User: The target is GTP 3',8-cyclase, or possibly one domain of it: MNGSSANPRAALSSAMTDPFGRTISYLRVSVTDRCDLRCFYCMSEDMTFLPKADLLTLEELDRLCSAFIAKGVKKLRLTGGEPLVRRNVMTLVRSLSRHLSSGALSELTLTTNGTQLAKYARELADCGVRRINVSLDTLDPKKFREITRWGEIDKVLEGIEAARAAGLAVKINAVALKNLNEDELPSLMRWAHGKNMGLTLIEVMPMGEIGAGRIDQYLPLSLVRARLAQQFTLMDLAESTGGPARYVSVAETGGKLGFITPMTHNFCESCNRVRITCTGTLHTCLGHEDASDLRKPLRASDDDMLLADAIDRAIGLKPKGHDFIIDRRHNRPSVSRHMSVTGG

The starting design is an 89-residue minibinder: MTHEEYRKKYKDTLKELRKLIKETREAIKAGKSKKELRKMLKDVISKFSDLAALFQALARAGDPDAKKYLRQLEQSYKDLEELYMKVEQ

The predicted pose of the binder on its target:
Amino acid sequence: MNGSSANPRAALSSAMTDPFGRTISYLRVSVTDRCDLRCFYCMSEDMTFLPKADLLTLEELDRLCSAFIAKGVKKLRLTGGEPLVRRNVMTLVRSLSRHLSSGALSELTLTTNGTQLAKYARELADCGVRRINVSLDTLDPKKFREITRWGEIDKVLEGIEAARAAGLAVKINAVALKNLNEDELPSLMRWAHGKNMGLTLIEVMPMGEIGAGRIDQYLPLSLVRARLAQQFTLMDLAESTGGPARYVSVAETGGKLGFITPMTHNFCESCNRVRITCTGTLHTCLGHEDASDLRKPLRASDDDMLLADAIDRAIGLKPKGHDFIIDRRHNRPSVSRHMSVTGG
Amino acid sequence: MTHEEYRKKYKDTLKELRKLIKETREAIKAGKSKKELRKMLKDVISKFSDLAALFQALARAGDPDAKKYLRQLEQSYKDLEELYMKVEQ
């Protein structure tokens, strides 16, 4: 029964398993905290950005991502604030593409707001990126500026067309917002599907102190789905990608419509994802910002085996000491909820 | 707050949430105004958010009942969605 190629002892840092016994195969990496937009559902207008010395360098990001790939990560998504505003980010993408060539990584992708996409779409495709997610909540220029506070939708639309022309499969991620885009969702879906792009709708529940001011914008996707079913034939798809979205096919448009809810993303028992912040902090389930510091061990040694050991400890470690402190007295979030707005 | 205090807070919050859901169901049946129903729904959403935060803290701490808490959270979410649809239909 035991073939030499299947010997478990030969696996250096065997598959990563979270505290619920789930195998970790999907890594989301923030490459920067900077963004050229200020979407009200994920950023305050007056955000304070981290010192550049606290950010991982592109070489450090490459080394860290490569360590996770060696441990069995098959899907890698680059995010951030906006990943394409990180200076020289294509150096990282080109370096990571070697893992696609070797077969160690099955997919390298990005979630982007699309404003810089026209500049990079062809190079992304040349590096082996095949699919990207573009965040776009509305096609109305006035609503777009309202949501993003100053964005110009034409740059996003140009970026989408450049990506499609480069052969990238594009999926649109849209946050469903009561009183902003609620009535536009059927038209947005028809537009996306008419261009052979998927659409994923994202429910943002008002959680914690930051979420309290957004209760009036809360729009559960069960209501959205029920309303769409009055106009469209929605058929559940049996497939699962391990990502946060659940999909239906839409008979009238021929496309796929995805739904990301707090239950499929924030609290999912079958979650196979981990997230690394732009400072090297590891989160296994949208945890506290200080969950596991990988920057310190990364900078302490060039030895990849020591880094692999640090990753194993971080995955196996549980919140320590005073992990039950809920920060109710601050205006800042004690737990980031932004992963749902960057999509899967 | 200690782990046992979090466990007690979670249980108390779940009871309060279930009570609010039941009261909101009854108000819908009684034909209360949409304005009143929306206020009740906001209270349900707020209490669910409190419960979810407590669940996450307990789950991160490795609480042996985390799977039970998750099932309770999932059911409460379904109940919230049902109420929301009835109020906002």
């Amino acid at each position: 029964m035991n073939g030499s190629s299947a010997n478990p002892r030969a696996a250096l840092s065997s598959a990563m398993t979270d505290p619920f016994g789930r195998t970790i195969s999907y890594l989301r990496v923030s490459v920067t905290d900077r963004c050229d937009l200020r979407c009200f559902y994920c950023m305050s207008e007056d955000m304070t950005f981290l010192p550049k010395a606290d950010l991982l360098t592109l070489e450090e990001l490459d080394r860290l991502c490569s360590a996770f790939i060696a441990k069995g990560v098959k899907k890698l998504r680059l995010t951030g604030g906006e990943p394409l505003v990180r200076r020289n980010v294509m150096t990282l993408v080109r370096s990571l593409s070697r893992h696609l060539s070797s077969g160690a990584l099955s997919e390298l992708t990005l979630t982007t707001n699309g404003t810089q996409l026209a500049k990079y779409a062809r190079e992304l495709a040349d590096c082996g990126v095949r699919r990207i997610n573009v965040s776009l909540d509305t096609l109305d220029p006035k609503k777009f500026r309202e949501i993003t506070r100053w964005g110009e939708i034409d740059k996003v639309l140009e970026g989408i067309e450049a990506a499609r022309a480069a052969g990238l499969a594009v999926k649109i991620n849209a946050v469903a917002l009561k009183n902003l885009n609620e009535d536009e969702l059927p038209s947005l879906m028809r537009w996306a599907h008419g261009k052979n792009m998927g659409l994923t709708l994202i429910e943002v529940m008002p959680m914690g102190e930051i979420g309290a001011g957004r209760i009036d914008q809360y729009l559960p996707l069960s209501l959205v789905r029920a309303r769409l079913a009055q106009q469209f034939t929605l058929m559940d798809l049996a497939e699962s990608t391990g990502g946060p979205a659940r999909y239906v096919s839409v008979a009238e448009t021929g496309g796929k419509l995805g739904f990301i809810t707090p239950m499929t993303h924030n609290f999912c028992e079958s979650c196979n994802r981990v997230r690394i912040t732009c400072t090297g902090t590891l989160h296994t389930c949208l945890g506290h910002e200080d969950a596991s510091d990988l920057r310190k061990p990364l900078r302490a040694s060039d030895d990849d085996m020591l880094l692999a050991d640090a990753i194993d400890r971080a995955i196996g470690l549980k919140p320590k000491g005073h992990d039950f402190i809920i920060d109710r007295r601050h205006n800042r979030p004690s737990v980031s909820r932004h992963m749902s707005v960057t999509g899967g | 707050m200690t782990h046992e205090e979090y466990r007690k807070k979670y249980k108390d919050t779940l009871k309060e949430l279930r009570k609010l859901i039941k009261e909101t169901r009854e108000a819908i049946k009684a034909g209360k105004s949409k304005k009143e129903l929306r206020k009740m729904l906001k209270d349900v959403i707020s209490k669910f958010s409190d419960l979810a935060a407590l669940f996450q803290a307990l789950a991160r701490a490795g609480d042996p009942d985390a799977k039970k808490y998750l099932r309770q959270l999932e059911q409460s979410y379904k109940d919230l969605e049902e109420l929301y649809m009835k109020v906002e239909q």

How does it sit?

Advisor: Its first helix lays H3 and Y6 against target F324. The second runs past target I215, P206, M205 and F267. The third meets target E203, M263, Y218 and L223, ending with a salt bridge from binder E88 to target K178. All structures and binding effects here are computed predictions, not measurements.

User: Is Y to W at position 77 predicted to give a stronger binder, a weaker one, or no change?

Advisor: A far weaker one. Binder Y77 hydrogen-bonds to target E203 and rests against M205, P262 and M263. With W, no reliable binding pose emerges, perhaps because the larger ring fits poorly and lacks the hydroxyl. The starting design remains the template, the best so far, on which each variant is built and judged.

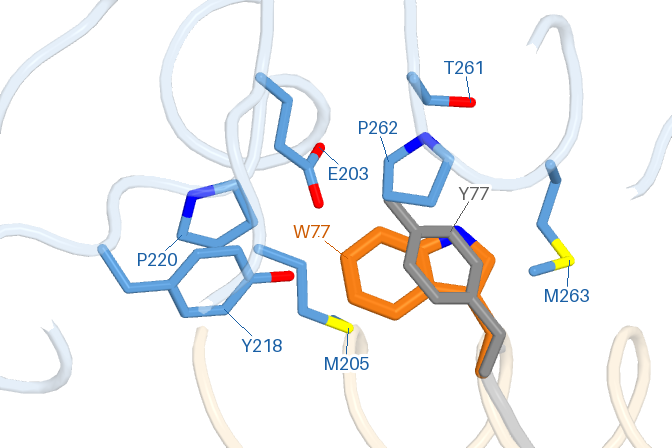
Y to W at position 77, overlaid on the earlier pose near target E203 and M263, with the old side chain gray, the new one orange and target residues blue. Throughout, dashed lines are the polar contacts of just the one model drawn; the text counts only contacts that most of the models share.

User: Is A to E at position 66 expected to be better, worse or a tie?

Advisor: A tie. Binder A66, in the third helix, has no consistent target contact, and E only grazes target L286, apparently too little to matter. The template keeps A66.

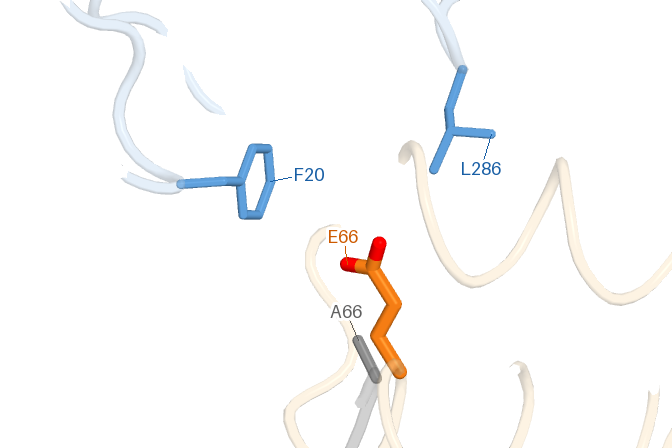
A to E at position 66, with target F20 and L286.

User: Are F to P at position 48, E to K at 81 and M to Y at 85 together deleterious?

Advisor: Yes, severely, by prediction. No dependable pose remains. In the template, binder F48 touches target M205, E81 lies near the like-charged E203, and M85 meets S222 and L223. Proline may disrupt the second helix, though the three effects cannot be separated.

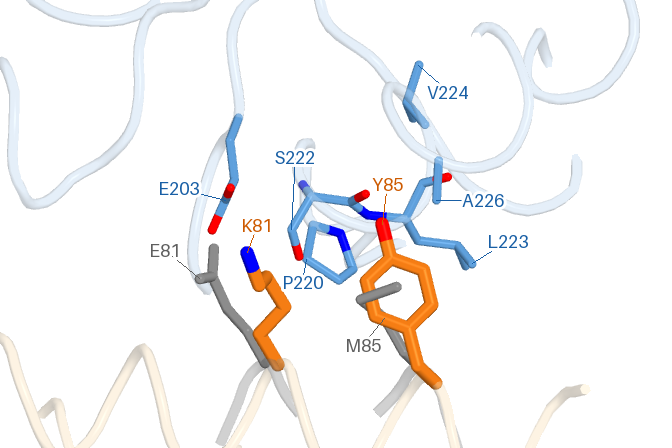
E to K at position 81 and M to Y at 85, overlaid on the earlier pose near target E203, S222 and L223.

User: Is S to F at position 49 likely to harm binding?

Advisor: No, it is predicted to help. Binder S49, in the second helix, hydrogen-bonds to the backbone of target P206. F gives that up and nestles against M205, P206, M207, I215 and Y218, suggesting that this hydrophobic patch rewards a ring more than one polar bond. This variant becomes the template.

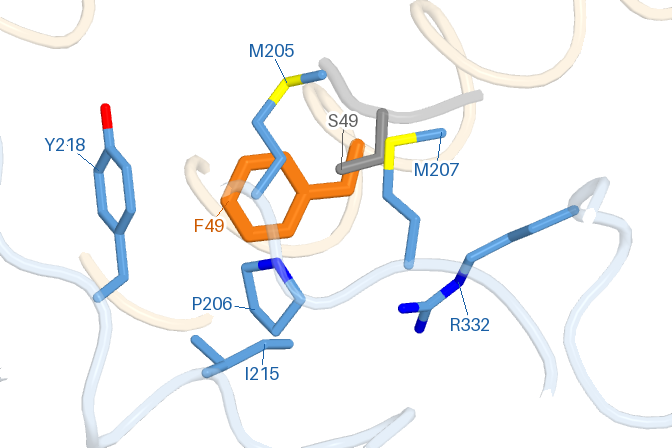
S to F at position 49, with target M205, P206, M207, I215 and Y218.

User: Does F to W at position 48 make a poorer binder than the template?

Advisor: Yes, it is modelled as poorer. Binder F48 now only brushes target M205 and M263. W presses on M263 and F267, but the binder shifts and F49 loses target Y218. The extra bulk may displace its neighbour, and F48 stays.

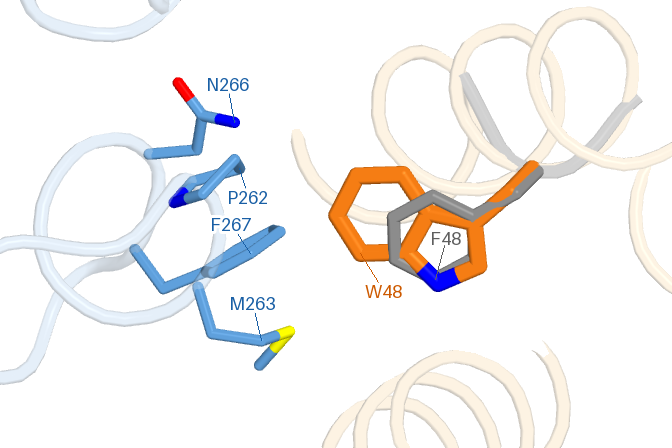
F to W at position 48 near target M263 and F267, with the old binder overlaid on the new pose.

User: Do Y to R at position 6, G to P at 62 and K to Q at 67 strengthen or weaken the complex?

Advisor: They are predicted to weaken it. Binder Y6 lies on target F324 and I326, and K67 on F20, whereas neither replacement holds a contact. Loop residue 62 goes from skimming target P319 to skimming D323, and the pose moves. The lost aromatic packing is one plausible cost.

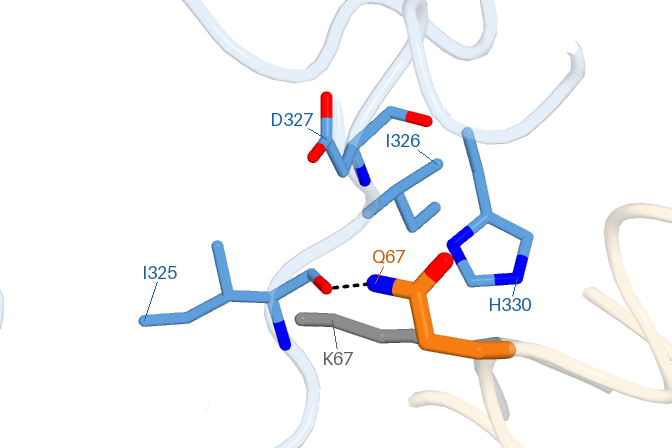
K to Q at position 67, with target I325, I326, D327 and H330 and the old binder overlaid on the new pose.

User: Where do D to L at position 50, Y to F at 84 and E to L at 88 fall: stronger, weaker or unchanged?

Advisor: Weaker, in the prediction. Binder D50 loses its salt bridge to target R332, and E88 its bridge to K178. F84 lacks the hydroxyl for Y84's hydrogen bonds to K178 and the Y218 backbone. The binder repositions, with F84 on target P206, I215 and Y218, but the new packing seems not to repay the polar losses.

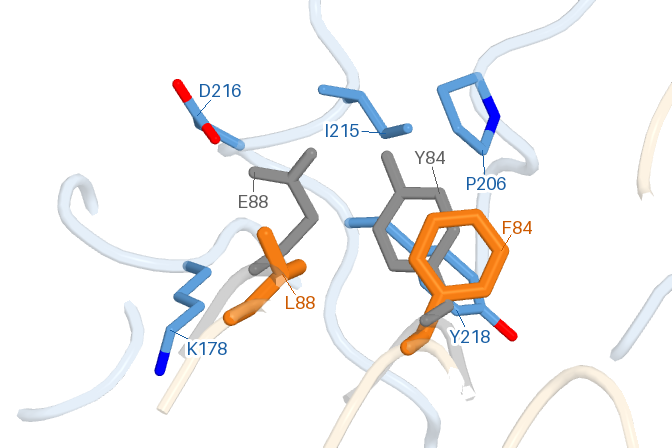
Y to F at position 84 and E to L at 88 near target K178, D216 and Y218, with the old binder overlaid on the new pose.

User: Better, worse or tie for F to D at position 55, Q to N at 56 and R to M at 60?

Advisor: Computed to be worse. Binder F55 covers target F267 and L286, while D makes no lasting contact. In a shifted pose, N56 reaches L286 and M60 meets F20, L286 and H288, both closer contacts than before. Trading a ring for a charge beside hydrophobic residues may outweigh those gains.

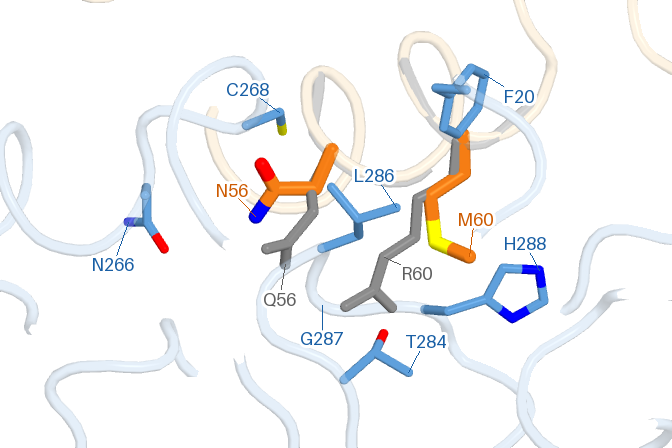
Q to N at position 56 and R to M at 60 near target F20, L286 and H288, with the old binder overlaid on the new pose.

User: Are F to V at position 48, L to V at 70 and Y to W at 77 deleterious?

Advisor: Yes, heavily so in the prediction, with no trustworthy pose. The valines shorten binder side chains facing target M205, M263, F267 and E269. W77 alone already unsettled the starting design, so this says little about the valines.

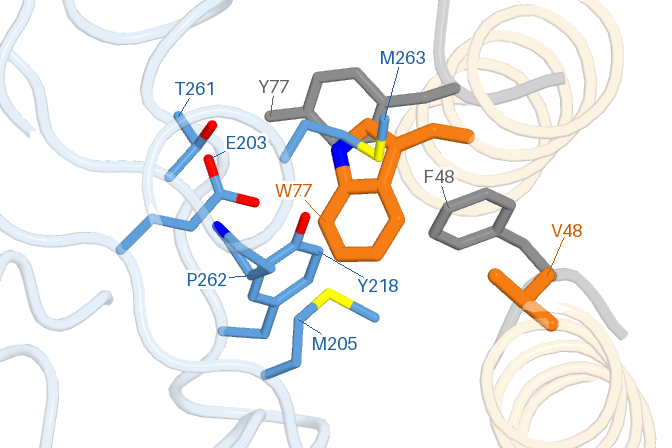
Y to W at position 77 and F to V at 48, with target E203, M205 and M263.

User: Is K to R at position 42 likely to be harmful?

Advisor: Yes, it is predicted to be very harmful. Binder K42 sits lightly against target I215 and D216, and R keeps neither contact. The pose shifts, and binder Y84 loses its hydrogen bond to target K178. The contacts don't fully explain so large a drop from a change that preserves charge.

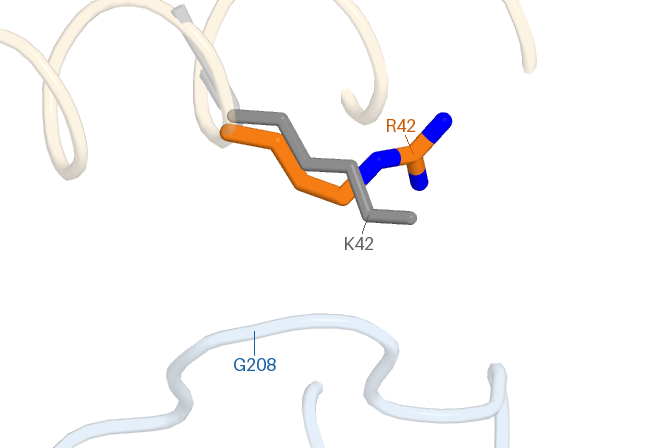
K to R at position 42 near target G208, with the old binder overlaid on the new pose.

User: With A to F at position 52 and Y to K at 77, is the binder poorer?

Advisor: No, it is predicted to be better. F52 keeps alanine's contacts with target M205 and M207 and adds M263. K77 replaces tyrosine's hydrogen bond to target E203 with a salt bridge, still touching M263. A ring suits methionines and a positive charge suits glutamate, so either could contribute. Both enter the template.

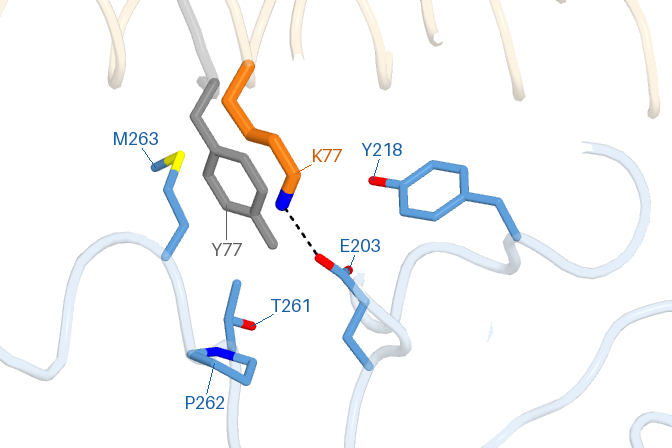
Y to K at position 77, with target E203 and M263.

User: Do F to I at position 49 and L to F at 73 strengthen or weaken the complex?

Advisor: The prediction is that they weaken it. I49 keeps target P206 and M207 but loses M205 and Y218. F73 sits more firmly on target M263 than L did, apparently without making up for the reduced reach at 49.

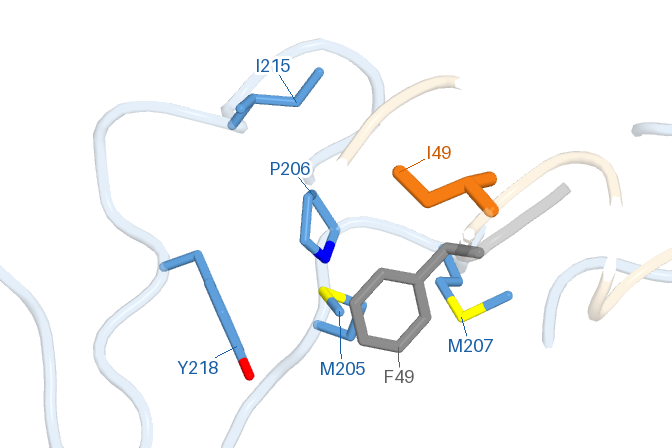
F to I at position 49, with target M205, P206, M207 and Y218.

User: Stronger, weaker or unchanged with F to Y at position 49 and F to E at 52?

Advisor: Much weaker, as modelled. Y49 gains a hydrogen bond to target E203 but leaves P206 and M207. E52 abandons all three target methionines and just grazes N266. This patch probably disfavors polar groups, although neither change is tested alone.

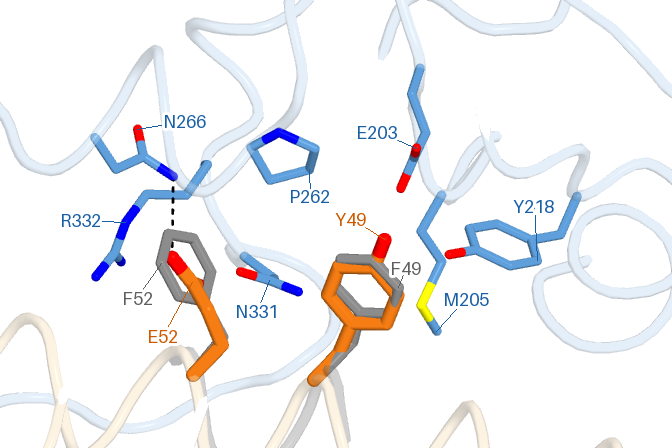
F to Y at position 49 and F to E at 52, with target E203, M205, Y218 and N266.

User: How would you tag M to Q at position 1 with A to V at 59: better, worse or tie?

Advisor: A predicted tie. The binder's first residue loses a faint touch on target F324 and I325, while 59 moves from F267 to L286 as the pose shifts. Gains and losses may cancel, and the template stands.

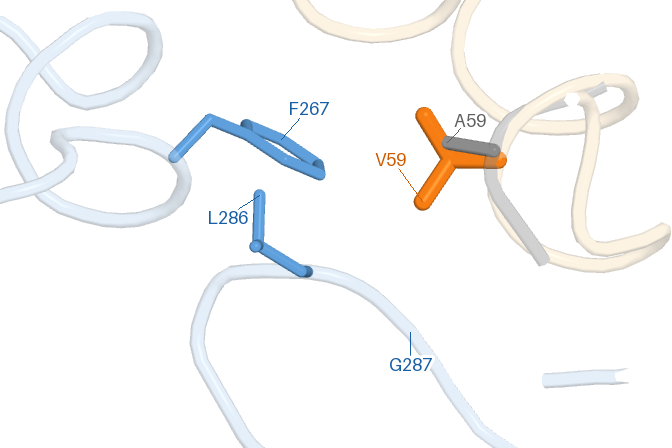
A to V at position 59 near target F267 and L286, with the old binder overlaid on the new pose.

User: Are A to I at position 53, A to R at 59 and L to F at 70 deleterious?

Advisor: No, they are predicted to be advantageous. Binder A53 hardly reaches target M207, whereas I53 fits against P206 and I210. R59 keeps the F267 contact, and 70 goes from brushing F267 to resting on T264. As the pose adjusts, binder S46 gains target I215 and D50 gains I210. Broader coverage of this loop may help, but no single change can be credited. All three are kept.

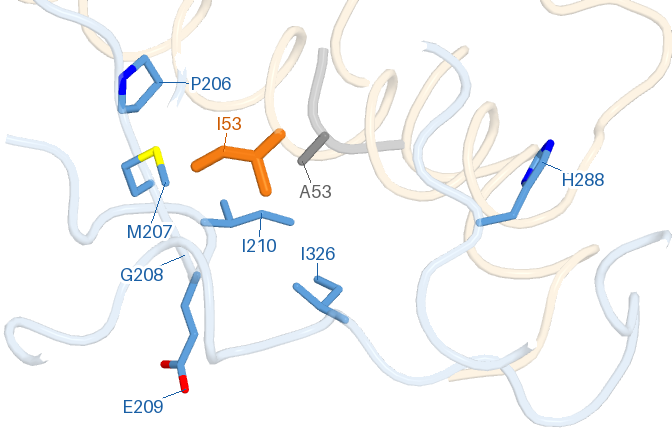
A to I at position 53, with target P206, M207 and I210.

User: Which design is best overall?

Advisor: That last variant, with a confidently modelled interface and far better predicted binding than the start: MTHEEYRKKYKDTLKELRKLIKETREAIKAGKSKKELRKMLKDVISKFFDLFILFQALRRAGDPDAKKYFRQLEQSKKDLEELYMKVEQ

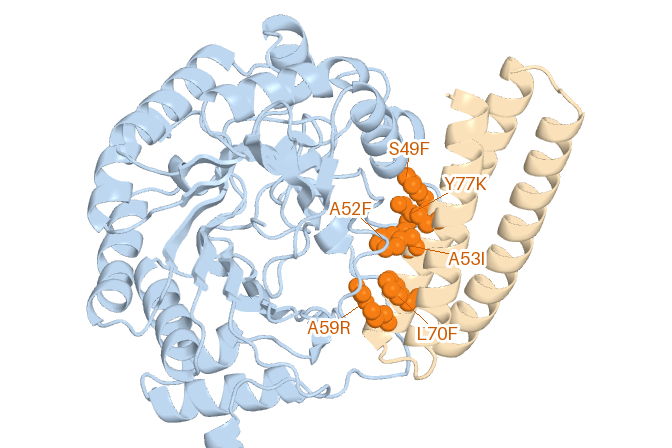
The final complex, with the target pale blue, the binder pale orange and side chains that differ from the start as orange spheres.

User: What does this target want from a binder?

Advisor: The predictions favor a hydrophobic second helix against the target's M205 to Y218 stretch and M263. F at binder position 49 has the clearest support. F52 and I53 extend that surface, though they arrive alongside other changes, as do R59 and F70.

Around this core, the favored design pairs binder K77 with target E203, K42 with D216, and E88 with K178. It also keeps Y84 hydrogen-bonded to the target's Y218 backbone and Y6 on target F324 and I326.

The predictions argue against W at 48 or 77 and R at 42. Less directly, from combined changes, they disfavor proline at 48, I or Y at 49, acidic residues at 52 or 55, and removing the polar groups at 50, 84 and 88.